The target is an antitoxin Xre/MbcA/ParS-like toxin-binding domain-containing protein from Lysobacter ruishenii. The site spans a helical surface and the neighbouring N-terminal segment, and the binder is a 126-residue nanobody. All structures and outcomes here are a structural model's predictions, plausible but untested by experiment.

Target sequence: MDGADGTASEVAPGEVLAKAVGRAAAWLGLSDQELLQALELQAPSGELEAGSTAWHSALSLIHLAYRLEHLAGDQHGAQQWLRGSNVGLGRPPIERLVEPGGASALLDYTHTFYR

Starting nanobody, numbered sequentially along the chain: QVQLVESGGGLVQAGGSLRLSCAVSGRLSGMDTFGWFRQAPGKEREFVAGIMSFLEVPYVADSAKGRFTISRDNAKNSVYLQMDSLKPEDTALYYCAAGRLIPSSSGKLVVTYDYWGQGTQVTVSS

Modelled complex:
Amino acid sequence: MDGADGTASEVAPGEVLAKAVGRAAAWLGLSDQELLQALELQAPSGELEAGSTAWHSALSLIHLAYRLEHLAGDQHGAQQWLRGSNVGLGRPPIERLVEPGGASALLDYTHTFYR
Amino acid sequence: QVQLVESGGGLVQAGGSLRLSCAVSGRLSGMDTFGWFRQAPGKEREFVAGIMSFLEVPYVADSAKGRFTISRDNAKNSVYLQMDSLKPEDTALYYCAAGRLIPSSSGKLVVTYDYWGQGTQVTVSS
Repeated sequence: MDGADGTASEVAPGEVLAKAVGRAAAWLGLSDQELLQALELQAPSGELEAGSTAWHSALSLIHLAYRLEHLAGDQHGAQQWLRGSNVGLGRPPIERLVEPGGASALLDYTHTFYR
Repeated sequence: QVQLVESGGGLVQAGGSLRLSCAVSGRLSGMDTFGWFRQAPGKEREFVAGIMSFLEVPYVADSAKGRFTISRDNAKNSVYLQMDSLKPEDTALYYCAAGRLIPSSSGKLVVTYDYWGQGTQVTVSS
């Protein structure tokens, strides 16, 4: 039961999260292998187990896609940001993304260095 | 701040269809999800459908699956709820809402709906 006029509702069994992260990855231009690395998975999964590393990385990646859409204004700009040189990070963001904790780290970076 | 104005409600026979519209205006930055809720007299407000912003991932409550479709038109800043095969139990005041994805230690994808329209009445006669 939500409170009046402002209460959150739960959304997303694991299959919905998996669909959302897949669309975020496609929007960002990630290869299948880059997505697996970002989620710290060995193989594709149609469902993500709640609380797993992949689940949390998926949430971070979805948030990152929303953040970059806001900051870059469009898909092309977001993809170029991921692949281009980045002075603040010292390397292209995609290189960080595919390392453990990368989606969360990039999300934090965008809040630190951009509005 | 985000402003939401619903339209499209009315009286319809059971089995009929209605399309609700929600005009979205104001500061849209940070709005991750739009949704529809409904409240029948004497009942608690319940979630009907939601759509994740630019990724356009829809989610529909079990009571509406197969009958209702949520969609978004970014060019018009509008959110739509197509309601087909309406039943008397769908009678309610329908609210458009806007929300944000919230990080959760529980590992759930949580949306907090902070902005609400005034509602549009849908009445389904038998």

At the start, the binder's CDR2 lies against target A20, R23, W27 and Y66, and its CDR1 also reaches Y66 through D32. CDR3 meets target W55, L59 and H63. Every substitution is made in the binder, and each candidate is built on and compared with the best design so far.

F54L/G107F makes the nanobody more likely to bind, by the model, and is carried forward. In CDR2, L54 keeps the phenylalanine's contacts with target W27, A65, Y66 and E69 and adds a backbone hydrogen bond to Y66, while binder L55 gains target A20. In CDR3, F107 retains the backbone bond to target W55 and now rests against H56. Either substitution could account for the gain.

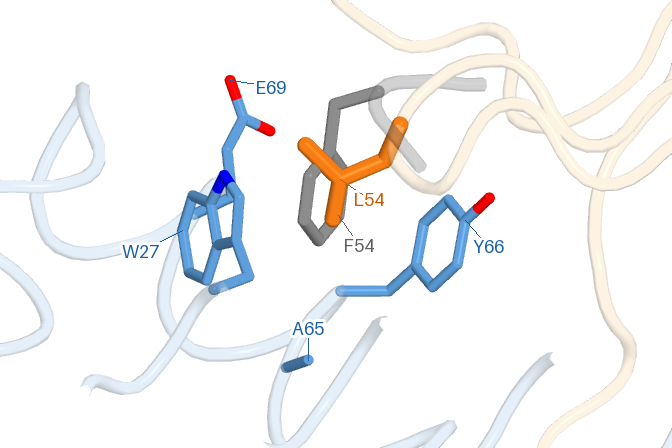
F54L beside target W27, A65, Y66 and E69, with the old side chain gray, the new one orange and target residues blue. Only one of the repeated predictions is pictured each time, with dashes for its possible hydrogen bonds; a bond that most other predictions lack is treated as absent in the text.

T33A/M52L/I102V/T112E raises the predicted chance of binding again and becomes the best design so far. In CDR3, E112 hydrogen-bonds to target T7, where threonine only packed. L52 loosens the methionine's contact with target A20, V102 grazes target H63 as isoleucine did, and position 33 in CDR1 stays off the interface. Binder F37 gains target G6, and binder F47 and Y59 gain target S9, while some contacts with target E10, V11 and V16 go. A better fit to the N-terminal segment may be responsible.

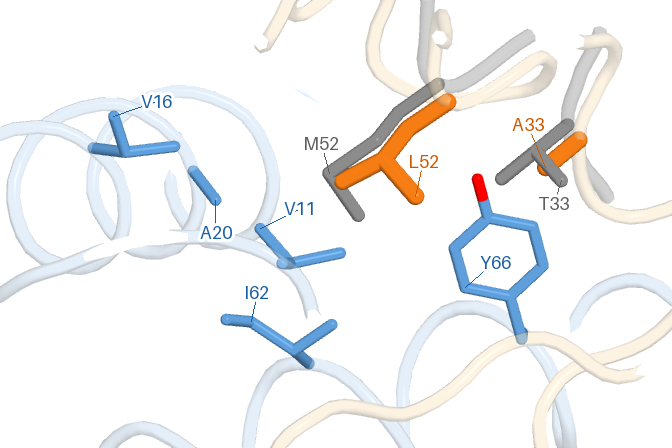
M52L and T33A, with target V11, V16, A20, I62 and Y66.

With Y59R/Y113R, the model finds binding far less likely. Y59 in CDR2 and Y113 in CDR3 both hydrogen-bond to target S9 and pack along the N-terminal segment. The candidate has no reliable placement, so its contacts are unknown. Flexible, charged arginines may be poor replacements for one or both rings.

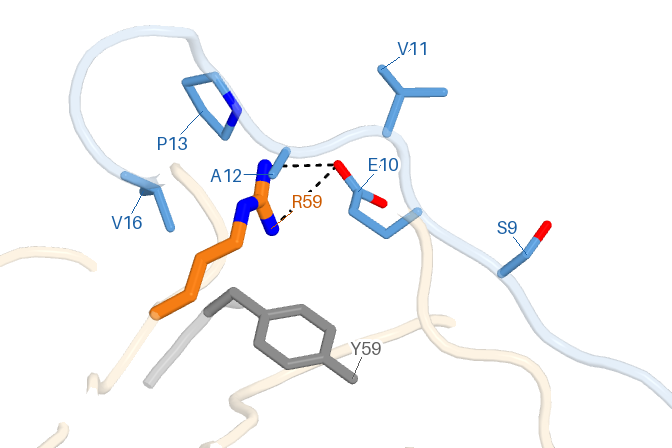
Y59R near target S9 through P13 and V16.

Y59L/F107L is less likely to bind, by the model. Binder L59 still touches target V11 but has no hydroxyl and loses the hydrogen bond to S9. Binder L107 keeps its backbone bond to target W55 but leaves H56. Binder F37 and V57 also lose target A8 and R23, respectively, so several small losses may add up.

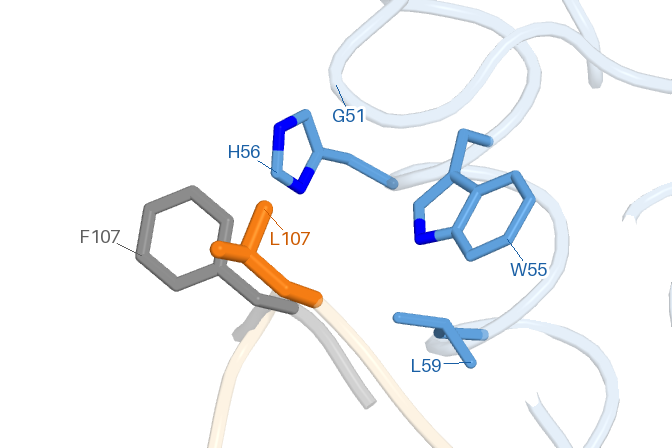
F107L with target G51, W55, H56 and L59.

For V57Y/V111L, the predicted likelihood of binding falls sharply. In CDR2, Y57 keeps target K19 and R23 but trades A20 for V16. In CDR3, L111 preserves the backbone pairing with target S9, while nearby binder L109 loses target H63. The larger side chains may fit poorly, though these modest changes do not explain so large a drop.

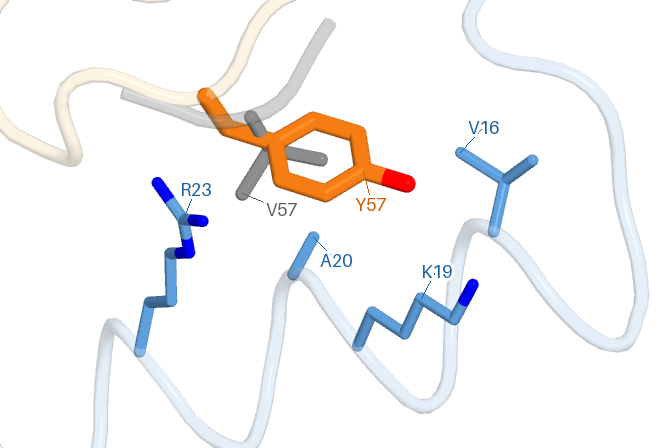
V57Y beside target V16, K19, A20 and R23.

F107A/K108V leaves the modelled chance of binding about the same and is not kept. A107 gives up target H56 but holds the backbone bond to W55. V108 still lies against target E10 without the lysine's salt bridge, and binder L109 gains target L17. Neither the ring nor this charge appears essential.

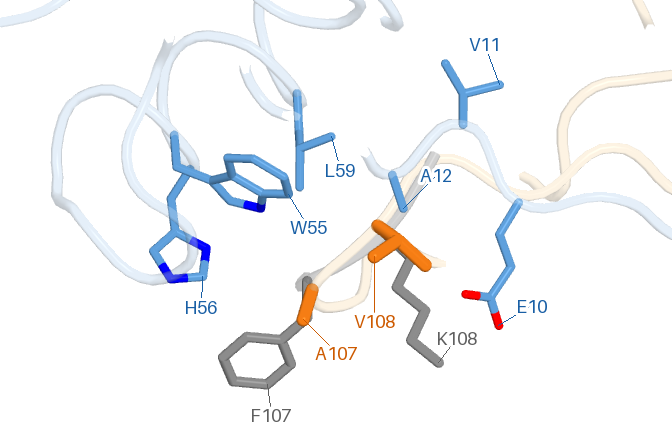
K108V and F107A, with target E10, V11, W55 and H56.

S53D/L54I/L55Q/L109Y is far less likely to bind, by the model, which cannot settle on a complex. In the best design so far, binder residues 53 to 55 make backbone bonds to target Y66 and R23, with the leucines covering A20, A24 and W27. Binder L109 sits among target V11, L59, I62 and H63. Added polarity in CDR2 or added bulk in CDR3 could each disrupt this packing.

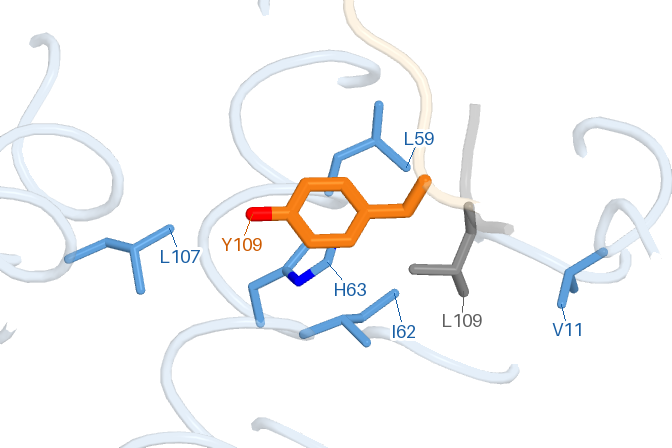
L109Y laid onto the earlier design's pose, near target V11, L59, I62 and H63.

Y59H/L109D makes predicted binding much less likely. D109 abandons the leucine's largely hydrophobic patch and its backbone pairing with target V11, hydrogen-bonding to S9 instead. H59 moves from target S9 and V11 to E10, P13 and V16. Burying a carboxylate is costly, which may drive the rearrangement, although the histidine could contribute.

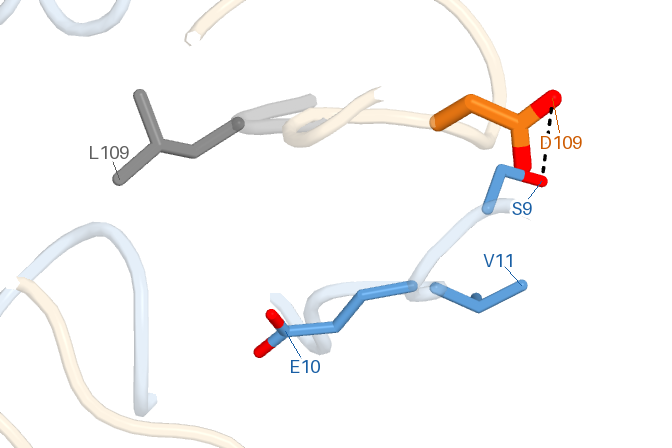
L109D with target S9, E10 and V11, the old binder laid onto the new pose.

The CDR3 pair L101I/V102T lowers the modelled likelihood of binding. I101 meets target H63 and Y66 just as leucine does, and T102, like valine, only brushes H63. The contacts offer no explanation for the decline.

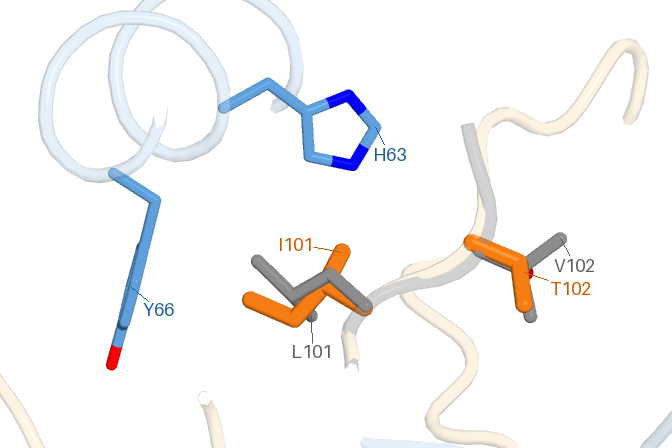
L101I and V102T beside target H63 and Y66.

F107R/V110R is more likely to bind, by the model, and becomes the best design so far. Where V110 hardly reached the target, R110 forms salt bridges with target D2, D5 and E10. R107 loses the bond to target W55 and the packing against H56, while binder Y59 and L109 add packing with target S9 and L17, respectively. Matching the acidic N-terminal segment with a positive charge is the likeliest benefit, though the substitutions are not tested separately.

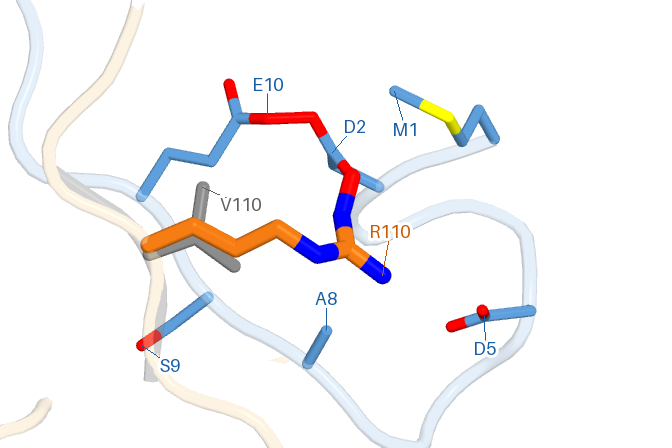
V110R among target D2, D5, A8, S9 and E10.

With P58I/S105H/L109I/V111T, binding becomes far less likely in the model. The nanobody shifts, and its backbone pairing slips by one residue: position 109 moves from target V11 to A12, and 111 from target S9 to E10. I109 loses target L59 and I62, and framework contacts with target G6 and S9 disappear. Binder positions 58 and 105 are marginal before and after. The altered strand register plausibly explains the loss.

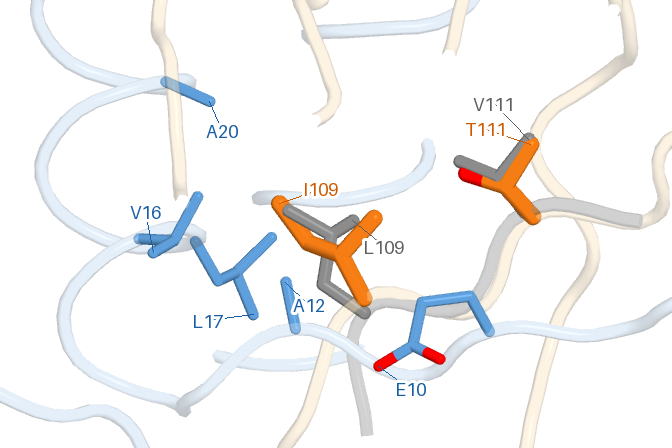
L109I and V111T with target E10, A12, V16 and L17, the old binder laid onto the new pose.

L54P/V57I/Y59W/S105N also has a much lower predicted chance of binding. Proline constrains the CDR2 backbone, and P54 loses target A65, E69 and the hydrogen bond to Y66. Binder D32 loses its bond to Y66 too. W59 leaves target S9 and V11 for A12, P13 and V16. Since I57 keeps its partners and position 105 has little contact to lose, the proline and tryptophan are the stronger suspects.

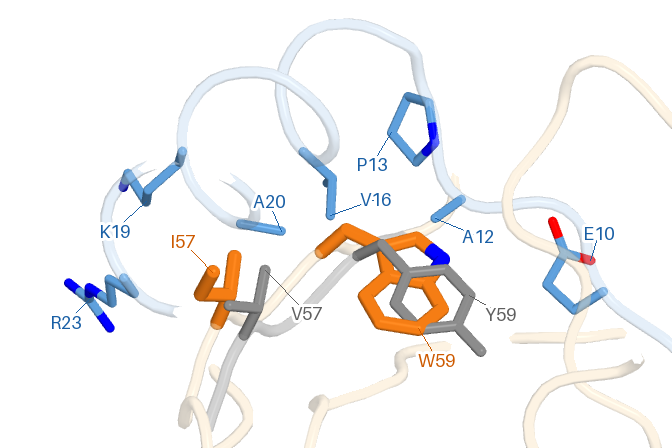
Y59W and V57I, with target A12, P13, V16, K19, A20 and R23.

L54A/Y59F/L101I/S104G is far less likely to bind, by the model, and yields no dependable complex. Alanine shortens the side chain that covers target W27 and Y66, and phenylalanine lacks the hydroxyl available to target S9. L101I recurs from an earlier unfavorable pair, and glycine may loosen CDR3 near target H63. Their shares in the loss cannot be separated.

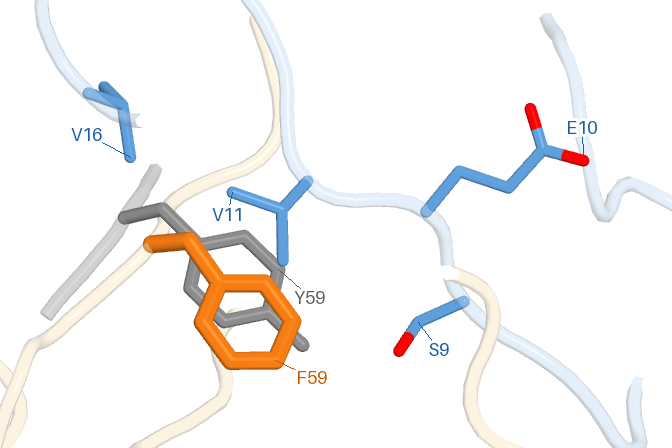
Y59F near target S9, E10, V11 and V16.

S104D/L109I is about as likely to bind as the best design so far, by the model, and is not adopted. D104 loses the serine's faint touch on target H63. I109 keeps the backbone pairing with target V11 and the packing against V11, L59 and I62, exchanging L17 for H63. Isoleucine can therefore fit here, suggesting that the earlier register slip depends on its accompanying substitutions.

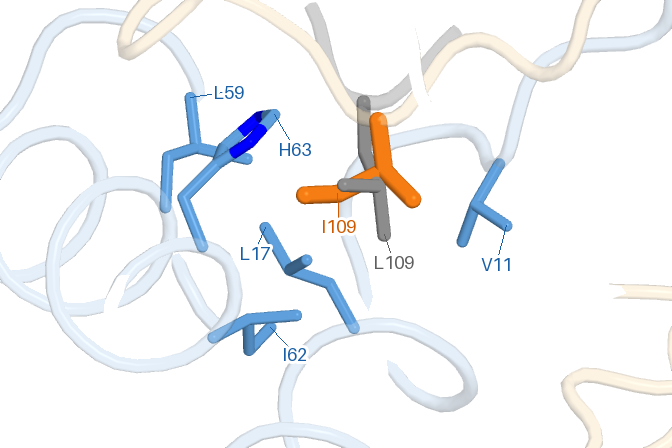
L109I among target V11, L17, L59, I62 and H63.

For L52I/L55W/S104R/L109E, the modelled chance of binding drops steeply. No trustworthy arrangement emerges, so only the old contacts offer clues. Binder L52 and S104 are peripheral, but tryptophan may crowd the space L55 fills beside target A20 and A24. E109, like the earlier aspartate, would bring a negative charge to the hydrophobic patch around target V11 and I62.

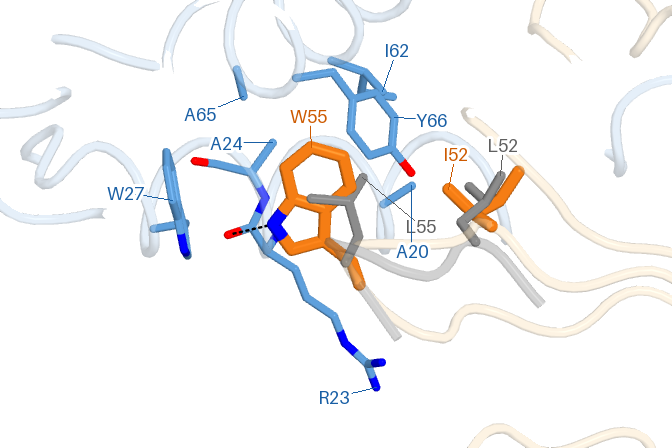
L55W and L52I, with target A20, R23, A24, W27 and Y66.

R107Y/R110Y makes the nanobody less likely to bind, by the model. Y107 recovers the backbone bond to target W55 and the packing against H56. Y110 still lies on target E10 but cannot form the salt bridges to D2, D5 and E10, and binder Y59 loses packing with target S9. Charge at 110 appears to matter more than a ring at 107.

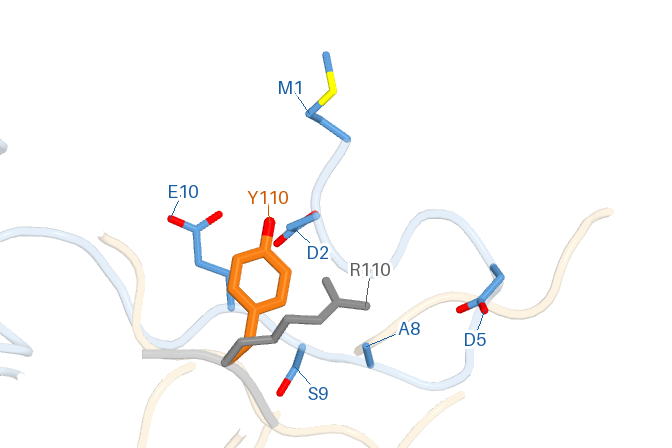
R110Y with target D2, D5, A8, S9 and E10.

L52R/S106T leaves predicted binding far less likely, with no well-defined complex. Binder L52 only skims target A20 and Y66, but arginine would put a charge beside the hydrophobic contacts of CDR2. Binder S106 makes a backbone bond to target H56, which a branched threonine might disturb. Both explanations are tentative.

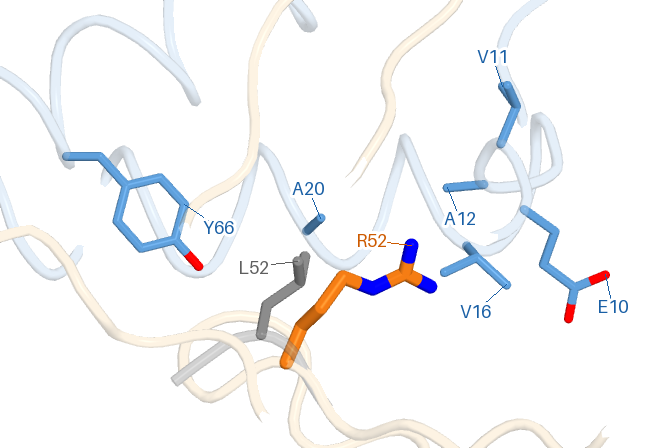
L52R near target V11, V16, A20 and Y66.

The best design overall is the candidate produced by F107R/V110R. Relative to the start it carries T33A/M52L/F54L/I102V/G107R/V110R/T112E, and the model finds it far more likely to bind, with a confidently predicted interface.

Final sequence: QVQLVESGGGLVQAGGSLRLSCAVSGRLSGMDAFGWFRQAPGKEREFVAGILSLLEVPYVADSAKGRFTISRDNAKNSVYLQMDSLKPEDTALYYCAAGRLVPSSSRKLRVEYDYWGQGTQVTVSS

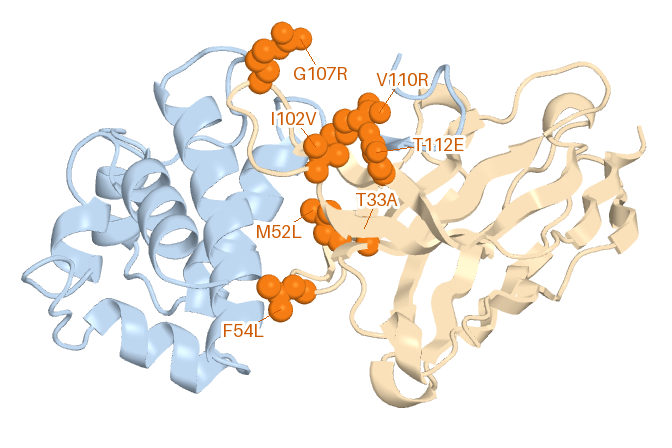
The whole final complex, with the target pale blue, the binder pale orange and side chains that differ from the start as orange spheres.

On the target's helices, the predictions favor medium-sized aliphatic side chains: binder L54 against target W27 and Y66, binder L55 and V57 around target A20 and R23, and binder L101 against target H63 and Y66. Backbone hydrogen bonds from CDR1 and CDR2 to target Y66, and from CDR2 to target R23, support this packing.

Along the N-terminal segment, they favor a CDR3 strand whose positions 109, 111 and 113 pair with target V11, S9 and T7, backed by framework F37, R45, F47 and W116. The preferred binder side chains are leucine or isoleucine at 109 for the hydrophobic patch, tyrosines at 59 and 113 for target S9, and arginine at 110 for the acidic residues. Binder position 107 appears permissive.

Because the substitutions come in groups, the cautions are inferences. The predictions argue against acidic residues at binder position 109, replacing Y59, adding bulk, charge or proline to the packed part of CDR2, and changes that pull the CDR3 strand out of register.